The binder covers a mostly helical surface of a DUF2949 domain-containing protein from Cyanobacteriota, along with the loop at that protein's C-terminal end. Structures and binding effects alike are computed by a model, not measured.

Target sequence: MRAPTQNELIRFIDQEIDISPDSLAMAIRQSQTSLGSLPMILWQYGLVNLNQLEKIFVWLEDFDTI

Starting antibody Fv: VH: QVQLVESGGGVVQPGRSLRLSCAASGFTVSVYKMHWVRQAPGKGLEWVAVIKPDGSEKYYADSVKGRFTISRDNSKNTLYLQMNSLRAEDTAVYYCARILRASSLVSGIKNIWGQGTMVTVSS VL: DIQMTQSPSTLSASVGDRVTITCRASQSVSSYLAWYQQKPGKAPKLLIYKASSLQSGVPLRFSGSGSGTEFTLTISSLQPDDFATYYCQQDYSLLTFGQGTKVEIK

Predicted structure:
């Protein structure tokens, strides 16, 4: 069982989470220079609400399960 | 509007092959595991196969192992089921489906089923 | 392979009745159990996920309970729209369905 790649996560967020392209782009840049994961950065910068964050974590949990 | 549409069903003789297609729209198939599920006329649902998001692993029901192959073309947002050495007992409506184990508590990520395509295997 | 056994196979009931359908797994599936409703000519519709969580848009008269090996689906007051076939499904290990329970008009 593997974690999704950064690109797979970005594709999911772009498709399933209502977030502006500029906000997503900023969070992606920040994730390249910090220890925090992309979902943590989105949450820390207030770019997603709690329901959206839960949606990301539900998808992460299910991603590579059989 | 998210949708799965199966195609490629038909009437074939035993021993022949068919390839089913499942076209996805309104969502990106490449980030989801995908399933085939079948239902013989008047019978219950039977899981057939699953494929991981990147196609790296595939699993099959014992009833179809060695005869059926699930595959995906993520660039075309499409799932396939190659069915070889067909038998009368393979007669069923075939559904493709997106099925998540821990369905989201929010309504935006839910299970999706196609309407099915009928495969009839008879002489 | 995890076997899922439903009971009863067929159930006759009247509008307003309380209906209970049971599902037994051959080994523990934890809470990875879903309930589906299917009407003729239609794809299955998800009612309950994680054994007891109600899917969005499903009437409150539907409820699920159980964990491990024994699970129930309950319809508190049967409505005309509820005459259908119901399936349990585990996804703890691969995916398997129960054989179905047809709920018919008495």
């Amino acid at each position: 069982m593997r974690a999704p790649t950064q690109n797979e996560l970005i594709r999911f967020i772009d498709q399933e989470i209502d977030i502006s392209p500029d906000s997503l782009a900023m969070a992606i840049r920040q994730s390249q220079t910090s220890l925090g994961s992309l979902p943590m950065i989105l949450w820390q910068y207030g770019l997603v609400n709690l329901n959206q964050l839960e949606k990301i974590f539900v998808w992460l949990e299910d991603f590579d399960t059989i | 509007q998210v949708q799965l549409v199966e195609s490629g069903g038909g009437v074939v003789q035993p021993g022949r092959s068919l390839r089913l297609s499942c076209a996805a729209s309104g969502f990106t198939v490449s980030v989801y595991k995908m399933h085939w599920v079948r239902q013989a006329p008047g019978k219950g649902l039977e899981w057939v196969a699953v494929i991981k998001p990147d196609g790296s692993e595939k699993y099959y029901a014992d009833s179809v192992k060695g005869r059926f192959t699930i595959s995906r073309d993520n660039s075309k947002n499409t799932l396939y089921l190659q069915m070889n050495s067909l038998r009368a007992e393979d007669t069923a409506v075939y559904y493709c489906a997106r099925i998540l184990r821990a369905s989201s508590l929010v309504s935006g990520i839910k299970n999706i089923w196609g309407q099915g395509t009928m495969v009839t295997v008879s002489s | 392979d995890i076997q899922m056994t439903q009971s009863p196979s067929t159930l006759s009931a009247s509008v307003g009745d309380r209906v209970t359908i049971t599902c037994r797994a051959s080994q523990s599936v934890s809470s990875y159990l879903a309930w589906y409703q299917q009407k003729p000519g239609k794809a299955p519709k998800l009612l309950i996920y994680k054994a007891s969580s109600l899917q969005s848009g499903v009437p409150l008269r539907f409820s699920g309970s159980g964990s491990g090996t024994e699970f129930t689906l309950t319809i508190s007051s049967l409505q005309p729209d509820d005459f259908a076939t119901y399936y349990c499904q585990q996804d703890y290990s691969l995916l398997t369905f129960g054989q179905g329970t047809k709920v018919e008009i008495k």

Numbering is sequential along each chain. Binder residues are marked heavy-chain or light-chain, and all others belong to the target. Each candidate is built on the best design so far and compared with it.

What does heavy-chain T28I, in CDR-H1, do to binding?

Prediction: The swap is neutral, and threonine stays. Threonine only grazes R11 and Q15, while isoleucine packs against both. Nonpolar contact with these polar helix residues appears to be worth little here.

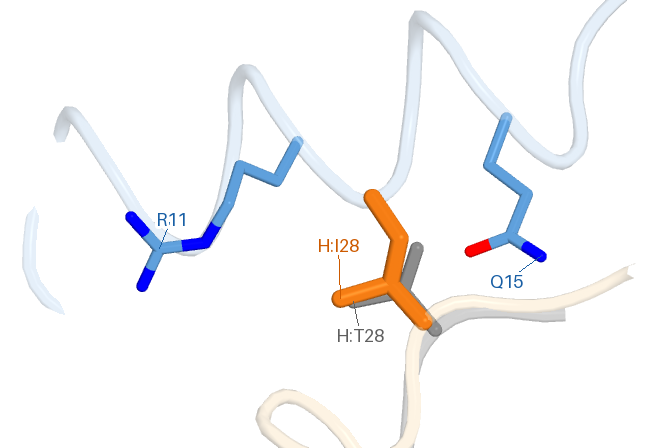
Heavy-chain T28I beside R11 and Q15, with the old side chain gray, the new one orange and target residues blue. Here and below, any dashes link polar atoms that lie close in one sampled model; the text follows the consensus of the predictions, so the two can differ.

How does heavy-chain R98H, in CDR-H3, fare?

Prediction: Computed binding holds level, so arginine remains. Its faint contact with E16 disappears, and heavy-chain L100 picks up packing on V58. Despite their opposite charges, the arginine and E16 probably contribute little as a pair.

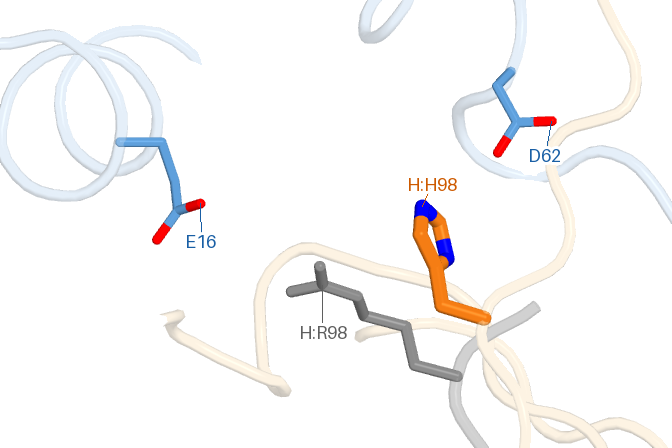
Heavy-chain R98H with target E16 and D62.

What follows from heavy-chain S104A, also in CDR-H3?

Prediction: This candidate is neutral and is set aside. Serine brushes V58, whereas alanine makes no lasting target contact. Elsewhere, heavy-chain T28 gains a hydrogen bond to Q15. The serine hydroxyl seems dispensable.

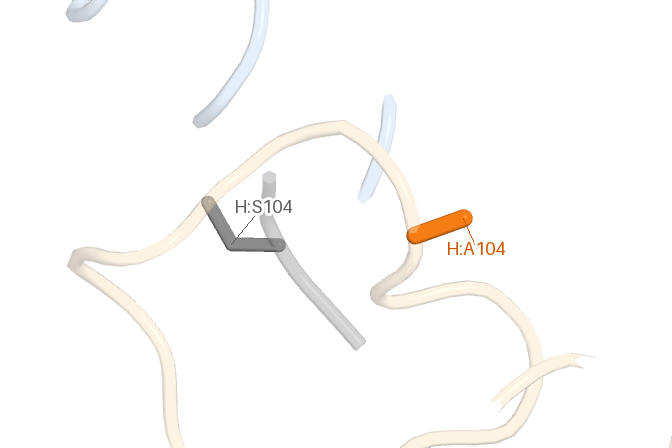
Heavy-chain S104A, with the old binder laid onto the new pose and no target residue close enough to draw.

What happens with heavy-chain V31F in CDR-H1?

Prediction: Computed binding goes up, and this becomes the best design so far. Valine packs on E8 and W59. Phenylalanine instead lies against R11, F12, Q15 and E16, keeping the backbone hydrogen bond to W59. The broad ring likely covers more of the helix, meeting both aromatic F12 and the carbon stems of its polar neighbors.

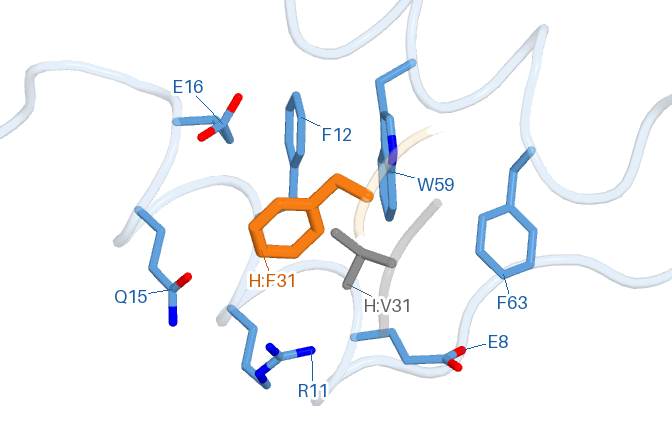
Heavy-chain V31F among E8, R11, F12, Q15, E16, W59 and F63.

What is the effect of heavy-chain K33T in the same loop?

Prediction: The swap is strongly deleterious and is discarded. Lysine forms a salt bridge with D62 and a hydrogen bond to T65. With threonine, the model cannot place the binder confidently. A short, uncharged side chain presumably cannot replace this link to the acidic end of the helix.

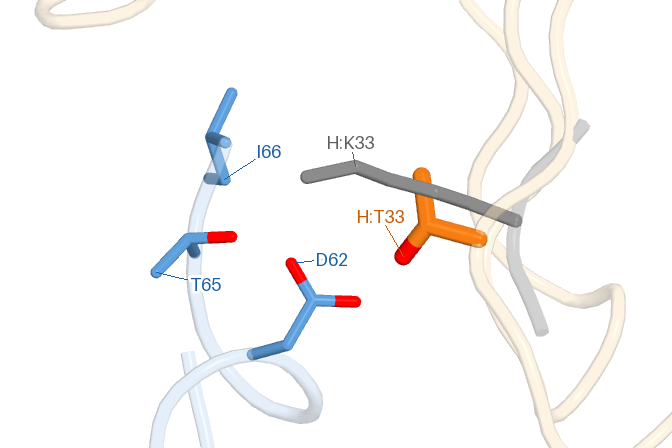
Heavy-chain K33T with D62, T65 and I66.

How does the interface respond to heavy-chain Y32R?

Prediction: Computed binding drops sharply, so tyrosine stays. Its ring packs on F12, E16 and W59, and it hydrogen-bonds to E16. The arginine candidate has no reliable pose. Although arginine could in principle pair with E16, the result suggests that F12 and W59 need an aromatic partner.

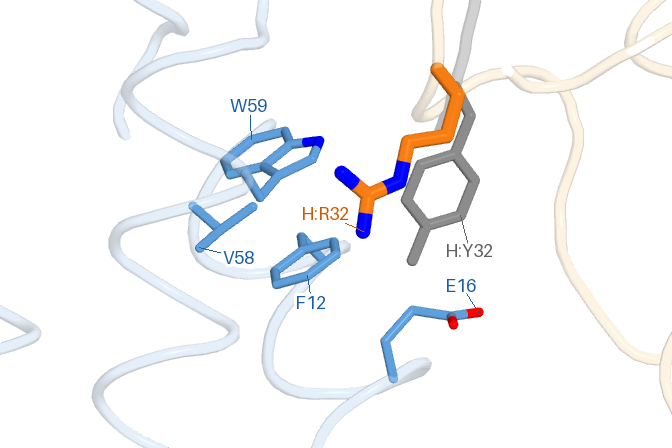
Heavy-chain Y32R with F12, E16, V58 and W59.

And heavy-chain Y32W at that position?

Prediction: This swap is beneficial and is carried forward. Tryptophan keeps the packing on F12 and W59 but gives up tyrosine's contacts with E16, and the heavy-chain T28 backbone also loses its hydrogen bond to E16. A larger ring against the two target aromatics apparently outweighs those losses.

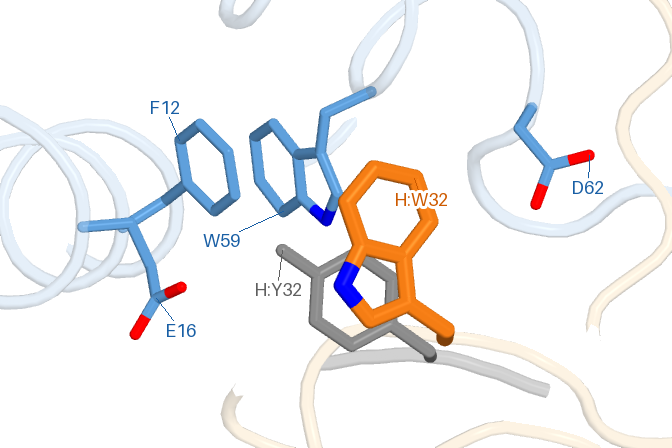
Heavy-chain Y32W with F12, E16, W59 and D62.

What does heavy-chain L100M do in CDR-H3?

Prediction: Computed binding goes down, and leucine is retained. Both side chains pack on D62, so the contacts do not explain the decline. Branched leucine may fit the space better than flexible methionine.

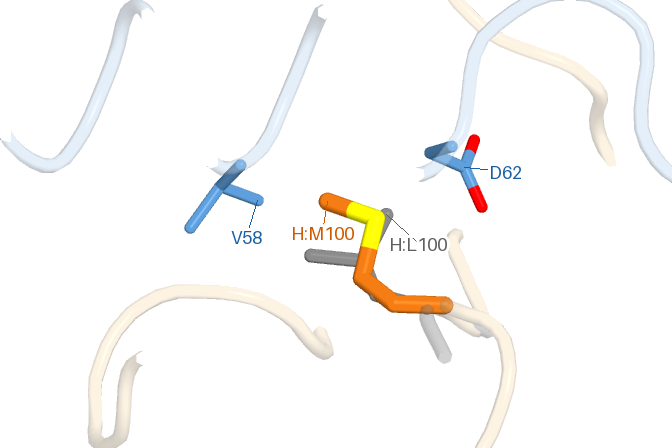
Heavy-chain L100M with V58 and D62.

What comes of light-chain S93R in CDR-L3?

Prediction: Computed binding rises, making this the best design so far. Serine has no steady target contact, and arginine only skims I66. Elsewhere, the heavy-chain L105 backbone and heavy-chain S107 gain hydrogen bonds to E54. The benefit may be indirect, or reflect added positive charge near an acidic tail, but no new salt bridge supports that idea.

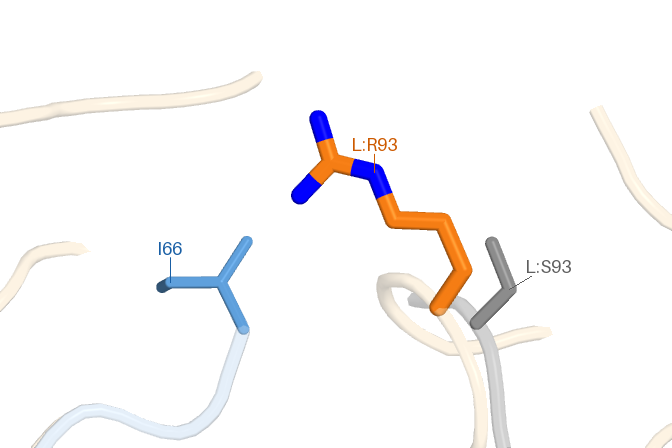
Light-chain S93R beside I66.

How does heavy-chain V29L, in CDR-H1, compare?

Prediction: It is neutral, and valine stays. Neither residue makes steady contact with the target, which probably explains why an extra carbon matters so little.

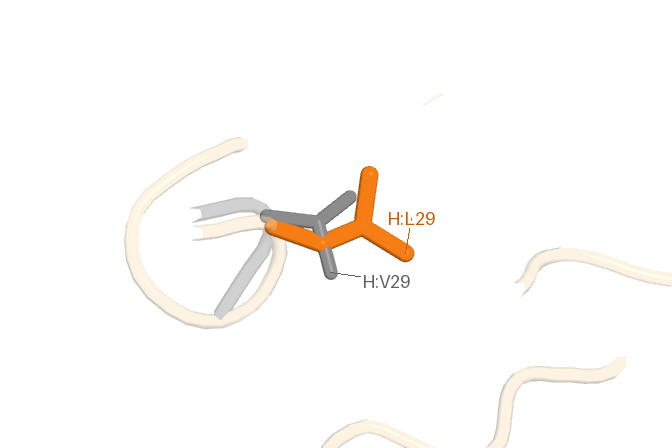
Heavy-chain V29L, with no target residue near enough to draw.

What is the outcome of heavy-chain G108N in CDR-H3?

Prediction: The swap is deleterious and is not kept. Glycine has no steady contact, while asparagine hydrogen-bonds to N51 and E54. Heavy-chain V106 trades packing on L50 for V58, and the heavy-chain T28 backbone bonds to E16. However, heavy-chain A102 loses its packing on E61, and the heavy-chain L105 backbone loses its bond to E54. Glycine may permit a loop shape worth more than the added bonds.

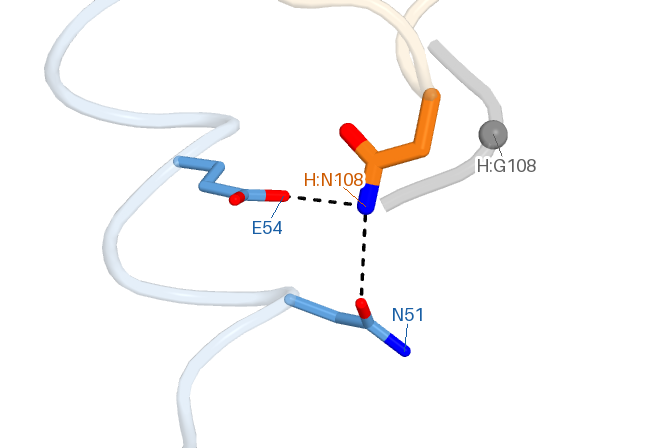
Heavy-chain G108N with N51 and E54.

What about light-chain V29I in CDR-L1?

Prediction: Computed binding is about the same, so the swap is left behind. Neither side chain engages the target. Heavy-chain S104 gains a hydrogen bond to E54 and heavy-chain V50 loses packing on I66, with no evident net effect.

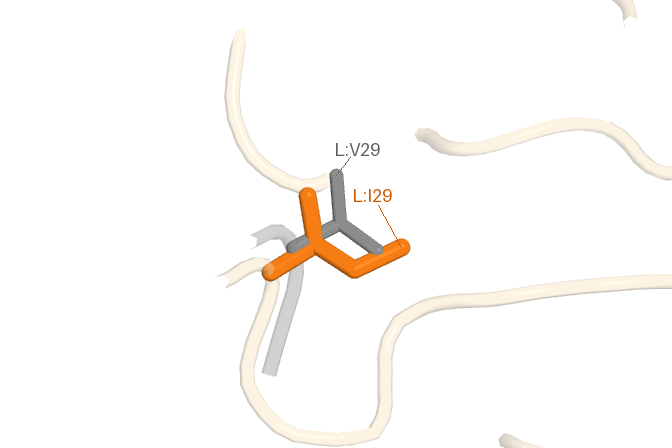
Light-chain V29I, with no target residue within drawing range.

How does heavy-chain I99L, in CDR-H3, turn out?

Prediction: Computed binding falls, and isoleucine stays. Both isomers make only glancing contact with D62. Farther along the loop, heavy-chain V106 loses packing on L50, while heavy-chain S107 loses packing on N51 and its backbone bond to E54. Isoleucine's branching may help position the loop.

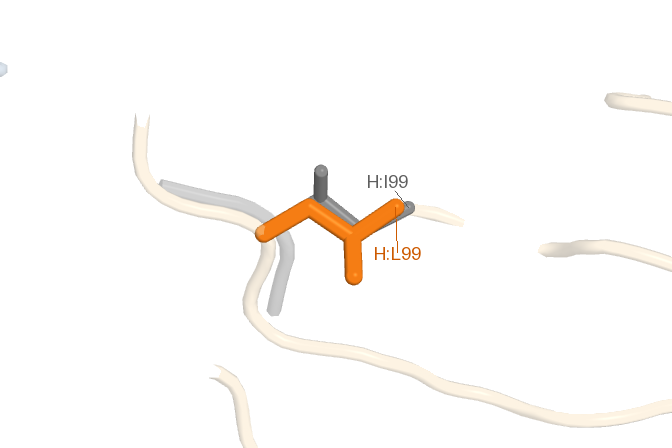
Heavy-chain I99L, with no target residue close enough to show.

What does light-chain L94R, in CDR-L3, bring?

Prediction: It is strongly deleterious and is dropped. Leucine packs on I66, and their backbones share a hydrogen bond, whereas arginine scarcely reaches I66. Heavy-chain K33 gains packing on I66, but heavy-chain V50 loses it, and heavy-chain S107 no longer packs on E54. The target's terminal isoleucine seems to need a nonpolar partner here.

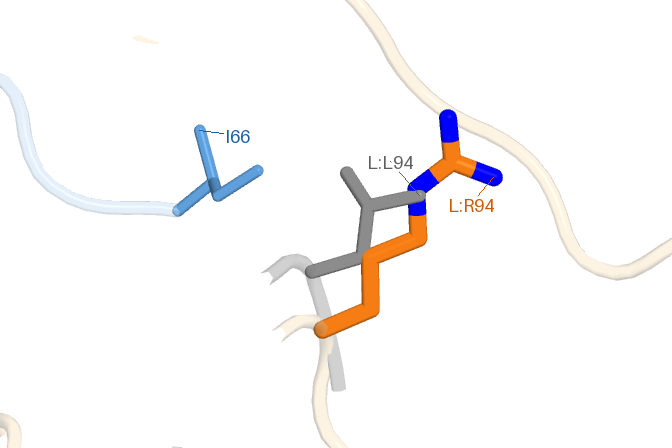
Light-chain L94R beside I66.

What happens with heavy-chain W32Y in the current background?

Prediction: Computed binding declines, so tryptophan remains. Tryptophan packs on F12, W59 and D62. Tyrosine keeps the first two and restores its own contacts with E16, along with the heavy-chain T28 backbone bond. Meanwhile, the heavy-chain L105 and V106 backbones lose their bonds to E54, and heavy-chain V106 leaves L50. Again, the larger ring appears more valuable than hydrogen bonding to E16.

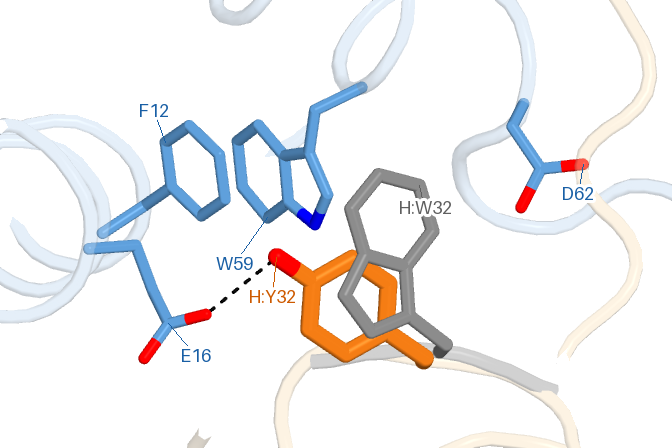
Heavy-chain W32Y with F12, E16, W59 and D62.

The best design overall carries heavy-chain V31F + heavy-chain Y32W + light-chain S93R. Its predicted binding is far better than that of the start, and the modelled interface is moderately confident.

Final design: VH: QVQLVESGGGVVQPGRSLRLSCAASGFTVSFWKMHWVRQAPGKGLEWVAVIKPDGSEKYYADSVKGRFTISRDNSKNTLYLQMNSLRAEDTAVYYCARILRASSLVSGIKNIWGQGTMVTVSS VL: DIQMTQSPSTLSASVGDRVTITCRASQSVSSYLAWYQQKPGKAPKLLIYKASSLQSGVPLRFSGSGSGTEFTLTISSLQPDDFATYYCQQDYRLLTFGQGTKVEIK

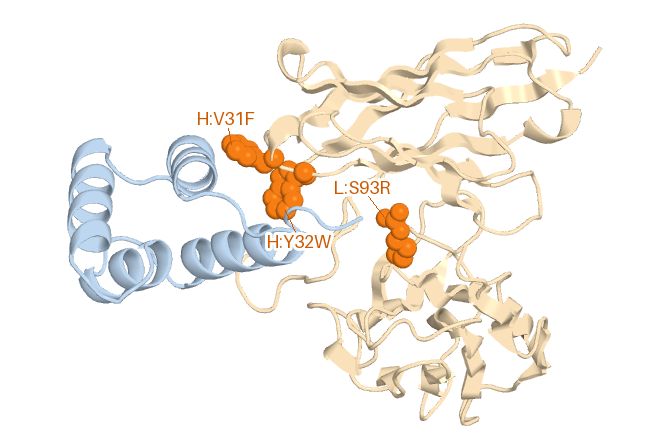
The whole final complex, with the target pale blue, the binder pale orange and side chains that differ from the start as orange spheres.

The predictions favor large aromatics against the F12 and W59 patch: phenylalanine at heavy-chain 31 and tryptophan at heavy-chain 32. At the target's C-terminal end, they favor heavy-chain K33 paired with D62, light-chain L94 against I66, and arginine at light-chain 93, though its role is unclear. Heavy-chain K52 and light-chain K50 also form modelled salt bridges, with D64 and E61 respectively, but neither is tested by a swap.

In CDR-H3, the predictions favor keeping heavy-chain I99, L100 and G108, with heavy-chain residues 105 to 107 lying along L50, N51 and E54. They argue against replacing heavy-chain K33 with a short neutral residue, putting arginine at heavy-chain 32 or light-chain 94, and adding hydrogen bonds at the cost of the loop's existing fit.